# Reading a Minibinder Interface on an Archaeal tRNA Methyltransferase

The target was tRNA(Phe) 7-((3-amino-3-carboxypropyl)-4-demethylwyosine(37)-N(4))-methyltransferase from Candidatus Pacearchaeota archaeon; the sequence shown may be one domain of it. The binder was a minibinder of 63 residues.

Target sequence: MYNFDNSKKSILGKEDKSSIGEVDSRIVGLCDVVNGRDDMFTTSSCSGRVVLIRDSDKKESGLFLFRSHELISFEELKREIERVAGEVSSGMVMFKQEPCLLVVSCKDDGVMDWLFGIARNNGWKKSGVLGGKKRLVELMSSGSLEFPVAKDGRVLVDDSFLKVVVERANRNLVRSWERIGGLKGMIEG

Starting binder sequence: RYYMTEDELKDRFYFLVMRMSTFRFIFNGKFYEVDLDELDEDDVKDLFEMIKDDWDDLDYIFT

Folding the sequences together gives this model.
């Protein structure tokens, strides 16, 4: 039977002993503030990212060919696109830039509605109330990019296009970090 | 109390599987840690079938 206090204590009490994945340092401060309250905890978090991913009809191991939570340079992105085009001789490779995401379990409906409201008022415009027994709120900023960059081993994009992509993707990532900082400040205050 | 339909749960689970890197959960008293990048379609289906009926009570984090 679901119990909020027990659920929070149980899963947050586990130490991070994983060798899987990288620490997403840009959202840790917000997660700490949320998890420090008695009435909510995080179940998913990401500060935003840039990926090169194989386009596939189904989940396969190794779909992600490049992944970064940091700003990227034109030179880095060009190098990575050329690398993945050389490695993936058949099929399409997609570029995606995705915004910050935070999913929070809330102790009661009032907390859920409050969190949703302050997040929407602080730029998390793609947010929604998922509800359920766990009273989940999915908080997400806008500002994403998604398009093919290579197909059947051939790069589809030129340098002038990639320079514009880098400018826009980095701006979107910075805006996500600003949203994280703003929400953190609203919860602290 | 609202409960997600199985289809709604499946959509949410697949979104997180594609958006996150790890899935950590406690099931029947045991702690699991899954590298989502290593899963193929059958693995994701098997994982979903394992946890779907207990999702509302499941202790988990995606990172």
């Amino acid at each position: 039977m679901y119990n909020f206090d027990n659920s929070k204590k149980s899963i947050l009490g586990k130490e991070d002993k994983s060798s899987i994945g990288e620490v997403d340092s840009r959202i840790v401060g917000l997660c700490d503030v949320v998890n420090g309250r008695d009435d909510m905890f995080t179940t998913s978090s990401c500060s935003g990212r840039v990926v090169l991913i194989r386009d596939s009809d189904k989940k396969e191991s190794g779909l992600f060919l490049f992944r970064s939570h940091e700003l990227i340079s034109f030179e880095e992105l060009k190098r990575e696109i050329e690398r993945v085009a050389g490695e993936v001789s058949s099929g399409m490779v997609m570029f995606k830039q995705e915004p910050c995401l935070l999913v929070v379990s809330c102790k009661d409906d009032g907390v859920m509605d409050w969190l949703f409201g302050i997040a929407r008022n602080n730029g998390w415009k793609k947010s929604g109330v998922l509800g359920g027994k766990k009273r989940l709120v999915e908080l997400m900023s806008s500002g994403s990019l998604e398009f093919p960059v290579a197909k059947d081993g051939r790069v589809l994009v030129d340098d002038s296009f990639l320079k514009v992509v880098v400018e826009r993707a980095n701006r979107n990532l910075v805006r996500s970090w600003e949203r994280i900082g703003g929400l953190k400040g609203m919860i602290e205050g | 109390r609202y409960y997600m339909t199985e289809d709604e749960l499946k959509d949410r689970f697949y979104f997180l599987v594609m958006r996150m890197s790890t899935f950590r959960f406690i099931f029947n008293g045991k702690f699991y840690e899954v590298d989502l990048d290593e899963l193929d379609e059958d693995d994701v289906k098997d994982l979903f079938e394992m946890i779907k009926d207990d999702w509302d009570d499941l202790d988990y984090i995606f990172t």

Every structure here was computed, and so was every verdict: predictions about the interface, not measured affinities, decided which design came out ahead.

The target's site was mixed in character. Lysines and arginines were plentiful (K14, R49, K58, K59, R67, K133, K134), with acidic E15, E98 and E138 set among them and greasy patches at I11, I20, L101 and L130. The binder met it with two helices, a small sheet and the loops between them. Each design below was compared with the running best, which at first was the starting design.

## Helix 1 and the loop before helix 2

The first design carried R19->F, in helix 1. Flagging R19->F: probably far looser than the running best. In the running best, the binder's R19 lay against the target's C46, E98 and L101, formed a salt bridge with E98, and its side chain hydrogen-bonded to the backbone of P99. F19 kept the three neighbors and its own backbone hydrogen bond to R49, but lost the salt bridge and the P99 bond. The likely reason is that a ring cannot replace a positive charge beside E98. The swap was dropped.

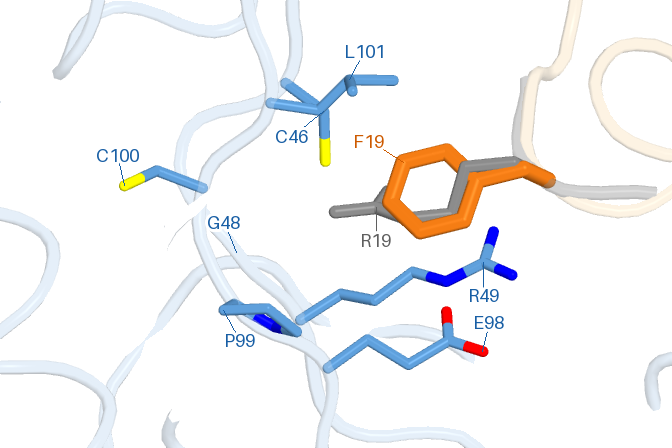
Close-up of R19->F with target residues C46, R49, E98, P99 and L101 (old side chain gray, new one orange, target residues blue). Each close-up shows one of several predicted models, with close polar atoms joined by dashes; the text counts only contacts that most of the models share.

The next design carried D40->N, in the loop before helix 2. Binder with D40->N: a stronger hit than the running best, by prediction. Both side chains only brushed the target's K59, E60 and S61, so the listed contacts did not explain the gain. Removing a negative charge near E60 may have helped, though K59 was just as close. N40 was carried forward.

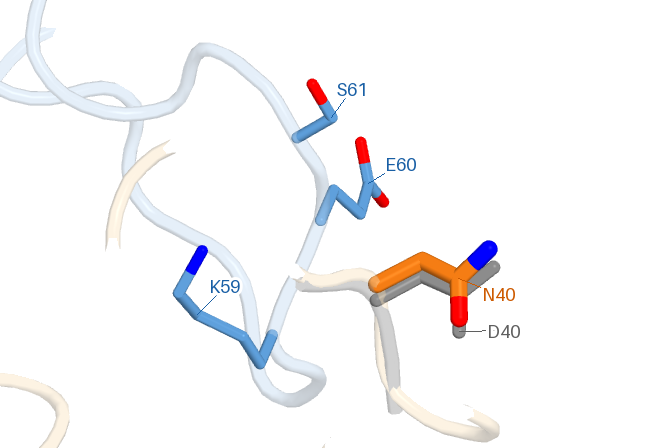
Close-up of D40->N with target residues K59, E60 and S61.

One position earlier in that loop came L39->Y. In the L39->Y variant, the binder's predicted hold on the target was weaker. L39 had used its backbone to hydrogen-bond with both K59 and S61; Y39 kept only the K59 bond. Elsewhere, the binder's F15 gained contact with L101. Perhaps the bulkier, more polar tyrosine suited this spot less well than leucine. L39 stayed.

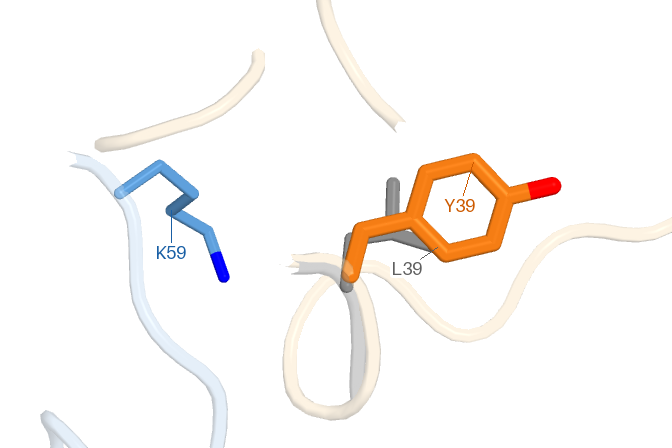
Close-up of L39->Y with target residue K59.

## Along helix 1

F15->M changed a helix 1 residue at the edge of the contact area. F15->M left the binder a much weaker binder, by prediction. Phenylalanine and methionine alike just grazed the target's E138, so the contacts at position 15 explained little. The losses lay elsewhere: the binder's M20 no longer touched S44, and R24 lost its contact and hydrogen bond with S18. Methionine is greasy too, so the missing aromatic ring is one possible cause. F15 was kept.

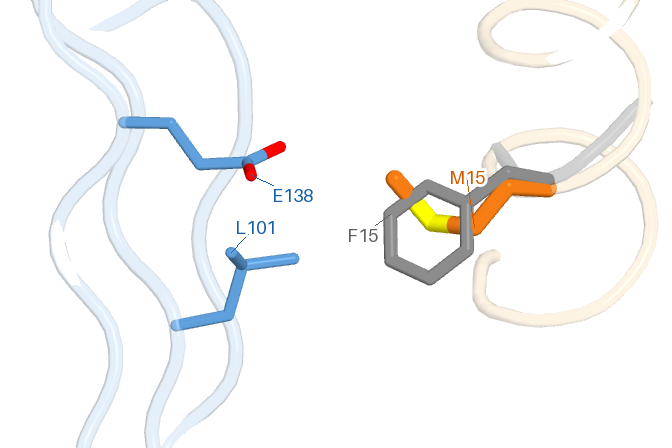
Close-up of F15->M with target residues L101 and E138.

R19->D returned to the helix 1 arginine, this time reversing its charge. In the event of R19->D, affinity for the target was expected to decrease sharply. The predicted complex was too uncertain for D19's contacts to be read, so only the old ones could be discussed: the salt bridge with E98, the bond to the P99 backbone and the contacts with C46 and L101. An acidic side chain would probably be repelled by E98. R19 remained.

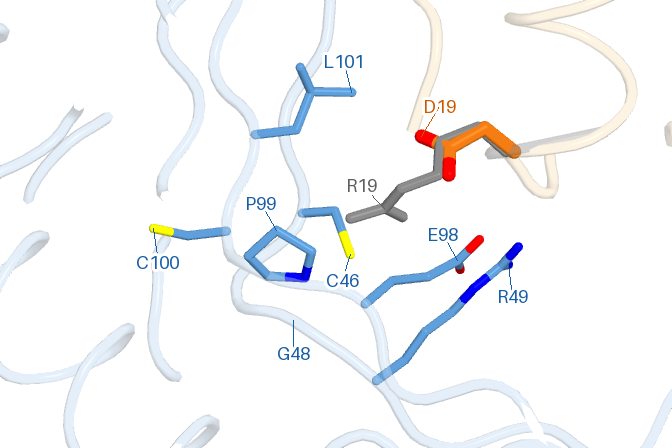
R19->D laid onto the earlier design's pose, with target residues C46, R49, E98, P99 and L101.

Next door, M18->F exchanged one greasy side chain for another. The binder bearing M18->F was predicted to stick to the target as well as the running best. Residue 18 still lay against K59, and its backbone still hydrogen-bonded to R49. Small changes nearby went both ways: E41 gained a hydrogen bond to the K59 backbone, while R19 lost contact with L101 and M20 with S44. Both side chains are large and nonpolar, which probably made them interchangeable. With no gain, M18 was retained.

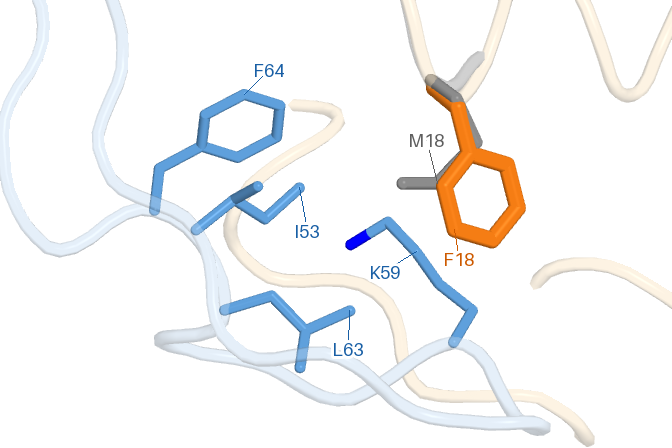
Close-up of M18->F with target residues I53, K59, L63 and F64.

Nearer the start of helix 1 came R12->Y. Flagging R12->Y: probably tighter than the running best. R12 had rested on the target's L130 and formed a salt bridge with E138. Y12 still rested on L130 and exchanged the salt bridge for a hydrogen bond to E138. The binder's D37 also shifted, giving up a salt bridge with R67 for contact with G62 and hydrogen bonds to the backbones of L63 and F64. Tyrosine plausibly suited a site with a greasy neighbor and an acidic one, since it offers both a ring and a polar group. Y12 joined N40 in the running best.

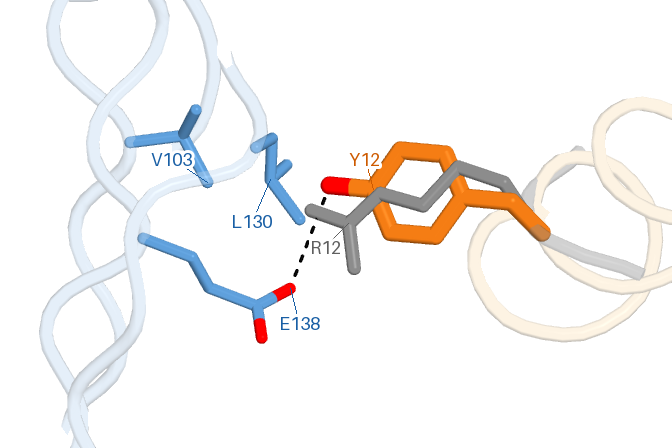
Close-up of R12->Y with target residues V103, L130 and E138.

## The binder's sheet

F27->L sat in strand 1, at a residue with no steady contact with the target. Binder with F27->L: a much weaker hit than the running best, by prediction. The change was felt at a distance: D37 lost its contacts with G62 and its bond to the L63 backbone, and regained the salt bridge with R67. Leucine is smaller than phenylalanine, so it may have supported the binder's own fold less well. F27 was kept.

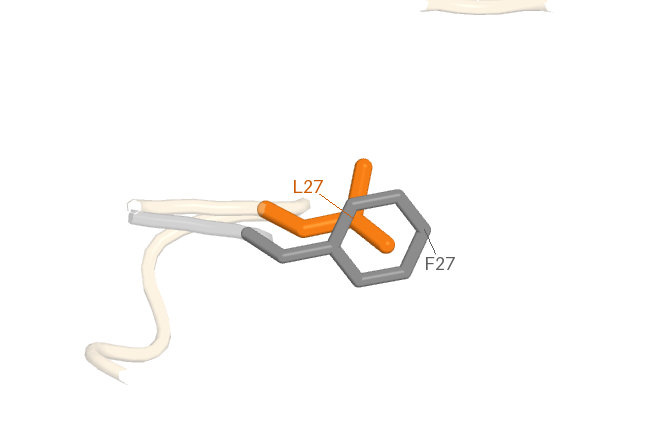
Close-up of F27->L, where no target residue is close enough to be drawn.

At the binder's last residue, in strand 3, came T63->V. In the T63->V variant, the binder's hold on the target was predicted to be weaker. T63 had only skimmed S45, whereas V63 settled against I20. R24 gained a salt bridge with E15 and D37 one with R67, but Y12 lost its hydrogen bond to E138, T22 its contact with I20, and R24 its hydrogen bond to S18. One greasy contact probably did not repay those losses. T63 stayed.

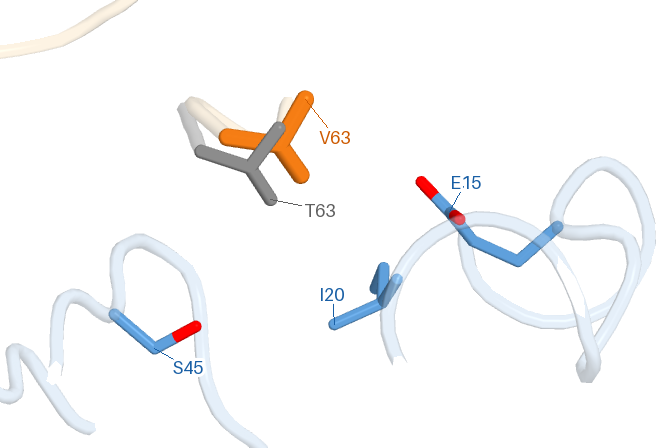
Close-up of T63->V with target residues E15, I20 and S45.

The following design combined F31->L in strand 2 with L39->N in the loop. Together, F31->L and L39->N left the binder a much weaker binder, by prediction. F31 had lain across K14, which L31 scarcely reached. N39 kept its backbone bond to K59 but lost the one with S61. Farther off, Y12 lost its bond to E138. Either swap could be to blame, and this design could not separate them. Both were dropped.

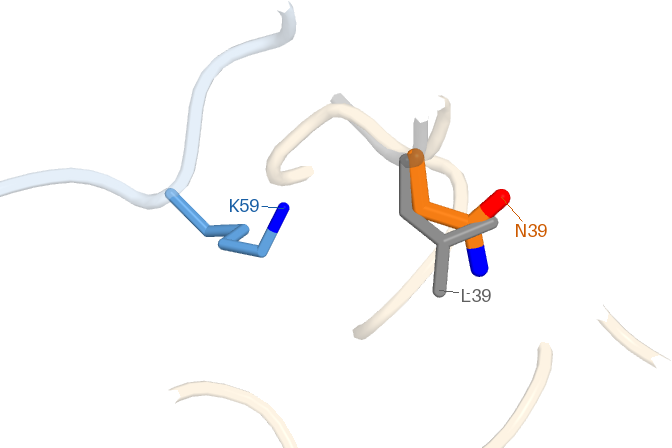
Close-up of L39->N with target residue K59.

F31->R then tested position 31 alone. In the event of F31->R, affinity for the target would probably decrease. R31 gave up the contact with K14 and made a side-chain hydrogen bond to the backbone of S10. D59 also gained a bond to S10, while R24 lost its contacts with S18 and T22 its contact with I20. Placing a second positive charge near K14 was probably less favorable than resting an aromatic ring there. F31 remained.

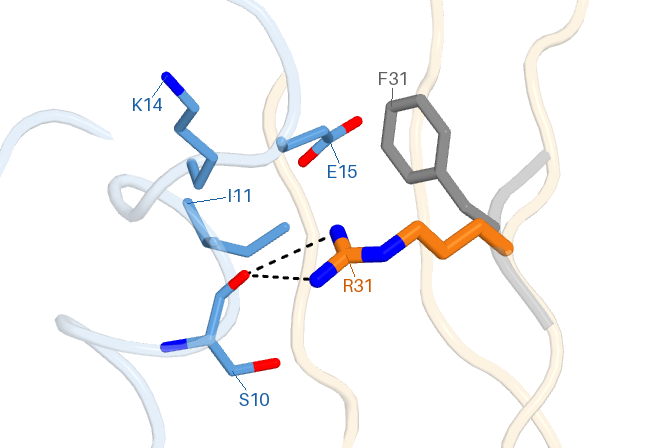
Close-up of F31->R with target residues S10, I11, K14 and E15.

## Strand 3, helix 1 and the loop again

Another paired design joined E38->K in the loop to I61->T in strand 3. The binder bearing E38->K and I61->T was predicted to stick to the target better than the running best. K38 kept the backbone bond to S61. T61 let go of I11 but still touched E15 and T43, and R24 gained a salt bridge with E15. D37 lost its backbone bond to K59. Threonine's polarity may have suited E15 and T43, but the credit could not be divided between the swaps. Both were carried forward.

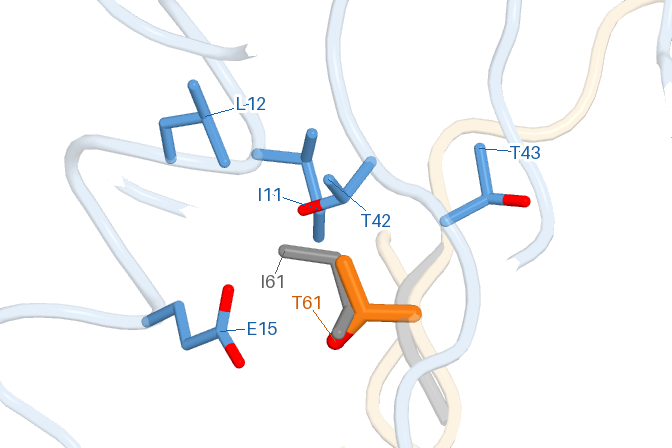
Close-up of I61->T with target residues I11, E15, T42 and T43.

L16->Q in helix 1 was then paired with N40->H in the loop. Flagging L16->Q with N40->H: probably looser than the running best. The local contacts had actually grown. Q16 hydrogen-bonded to S44, and H40 lay against E60 and S61 and bonded to the S61 backbone. At the far end, R1 lost its contact with R135 and its bond to the G132 backbone. The contacts gave no clear reason, nor showed which swap mattered more. L16 and N40 stayed.

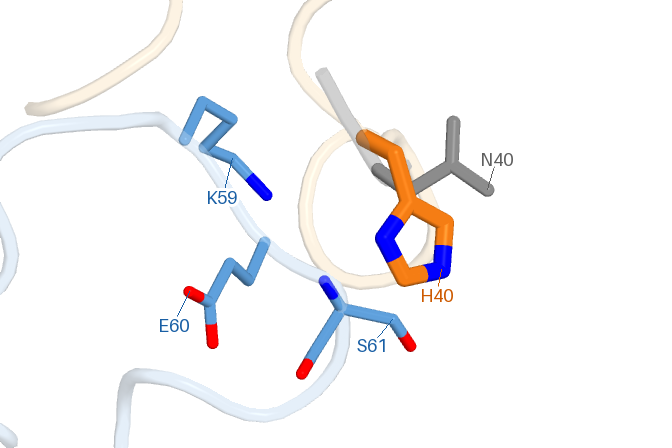
Close-up of N40->H with target residues K59, E60 and S61.

## Helix 2 and the strand 2 edge

E41->D, at the start of helix 2, shortened an acidic side chain. Binder with E41->D: a comparable hit to the running best, by prediction. Both residues touched K58 and shared a backbone bond with K59. Keeping the negative charge beside these lysines probably made the shorter chain acceptable. E41 was retained.

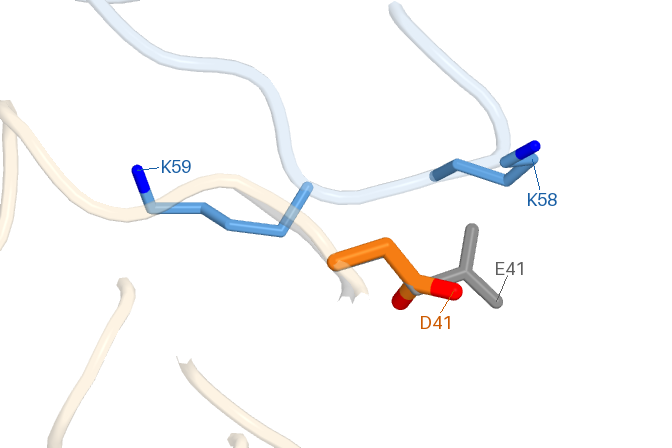
Close-up of E41->D with target residues K58 and K59.

Toward the end of helix 2, D56->N removed a charge. In the D56->N variant, the binder's predicted hold on the target was essentially unchanged. D56 had touched K133, and N56 did not, but the backbone bond to K134 survived. R1 and Y3 lost contacts with G132. The side chain at 56 probably contributed little. D56 stayed.

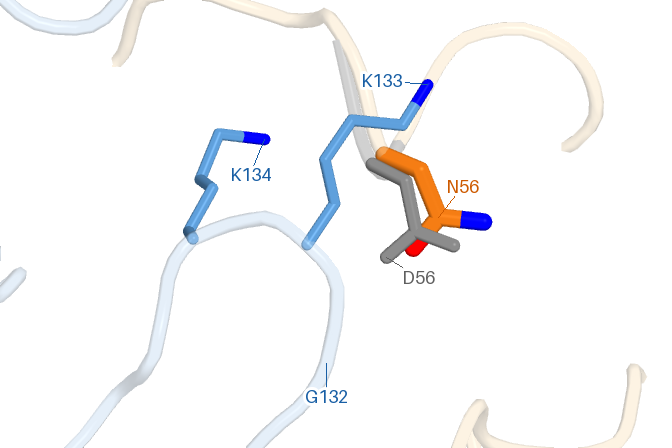
Close-up of D56->N with target residues G132, K133 and K134.

V34->K placed a charge in strand 2. V34->K left the binder an equally good binder, by prediction. Valine and lysine both came only marginally near I20, though L39 lost its backbone bond with S61. A side chain with so little contact could probably change character at little cost. V34 was kept.

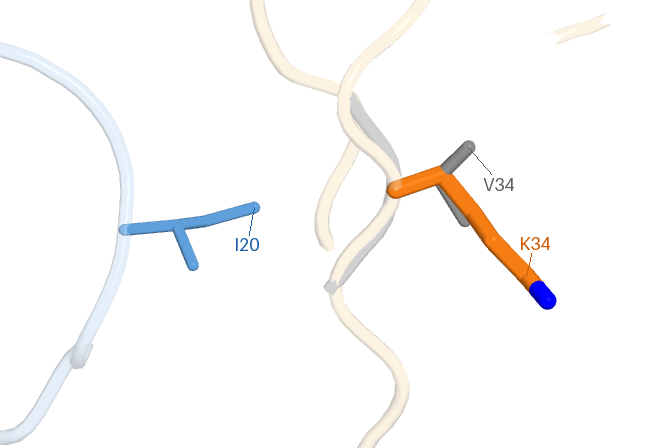
Close-up of V34->K with target residue I20.

D56->G took the side chain at 56 away altogether. In the event of D56->G, affinity for the target would probably stay put. Contact with K133 disappeared, the backbone bond to K134 held, and W55 gained a backbone bond to K134 as well. As with asparagine, the side chain seemed dispensable. D56 remained.

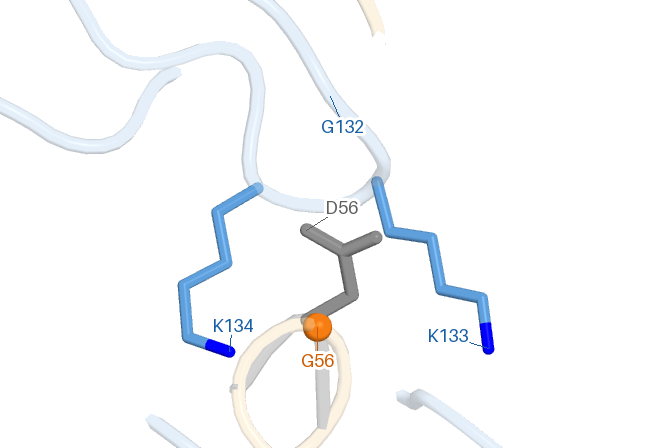
Close-up of D56->G with target residues G132, K133 and K134.

The overall best was therefore the design carrying R12->Y, E38->K, D40->N and I61->T, predicted to be far better than the starting design.

Final binder sequence: RYYMTEDELKDYFYFLVMRMSTFRFIFNGKFYEVDLDKLNEDDVKDLFEMIKDDWDDLDYTFT

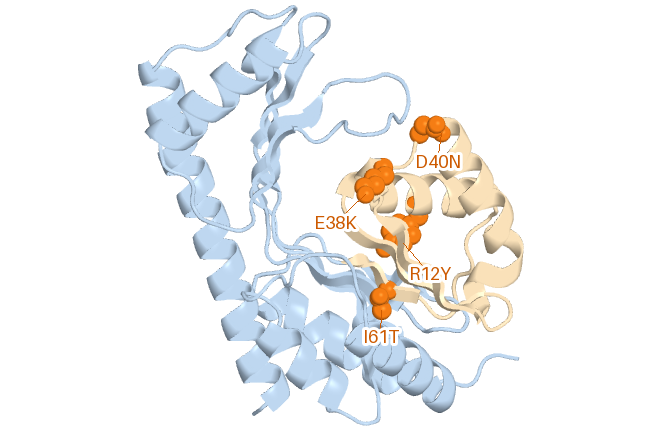
The whole final complex, with the target pale blue, the binder pale orange and the side chains that differ from the start as orange spheres.

## What this target wants from a binder

The predictions favor a positive, long side chain at position 19, where arginine meets E98 and the P99 backbone; neither a ring nor an acid replaced it. At 12 they favor tyrosine, which meets L130 and E138. At 31 an aromatic ring over K14 looks best: arginine was worse, and leucine was worse in a pair. Phenylalanine is also favored at 15 and 27, despite little or no direct contact, so a quiet position is not always a free one.

In the loop, leucine at 39 looks preferable to tyrosine, and probably to asparagine, which was tried only in a pair. Asparagine at 40 beat aspartate. Lysine at 38 and threonine at 61 are favored together, their separate shares unknown. Position 18 accepts either large greasy side chain tried, 41 accepts either acid, and 34 and 56 are tolerant.

The predictions advise against losing the charge at 19, adding positive charge near K14, or counting contacts alone: V63, and the pair Q16 and H40, gained contacts yet were predicted to be weaker.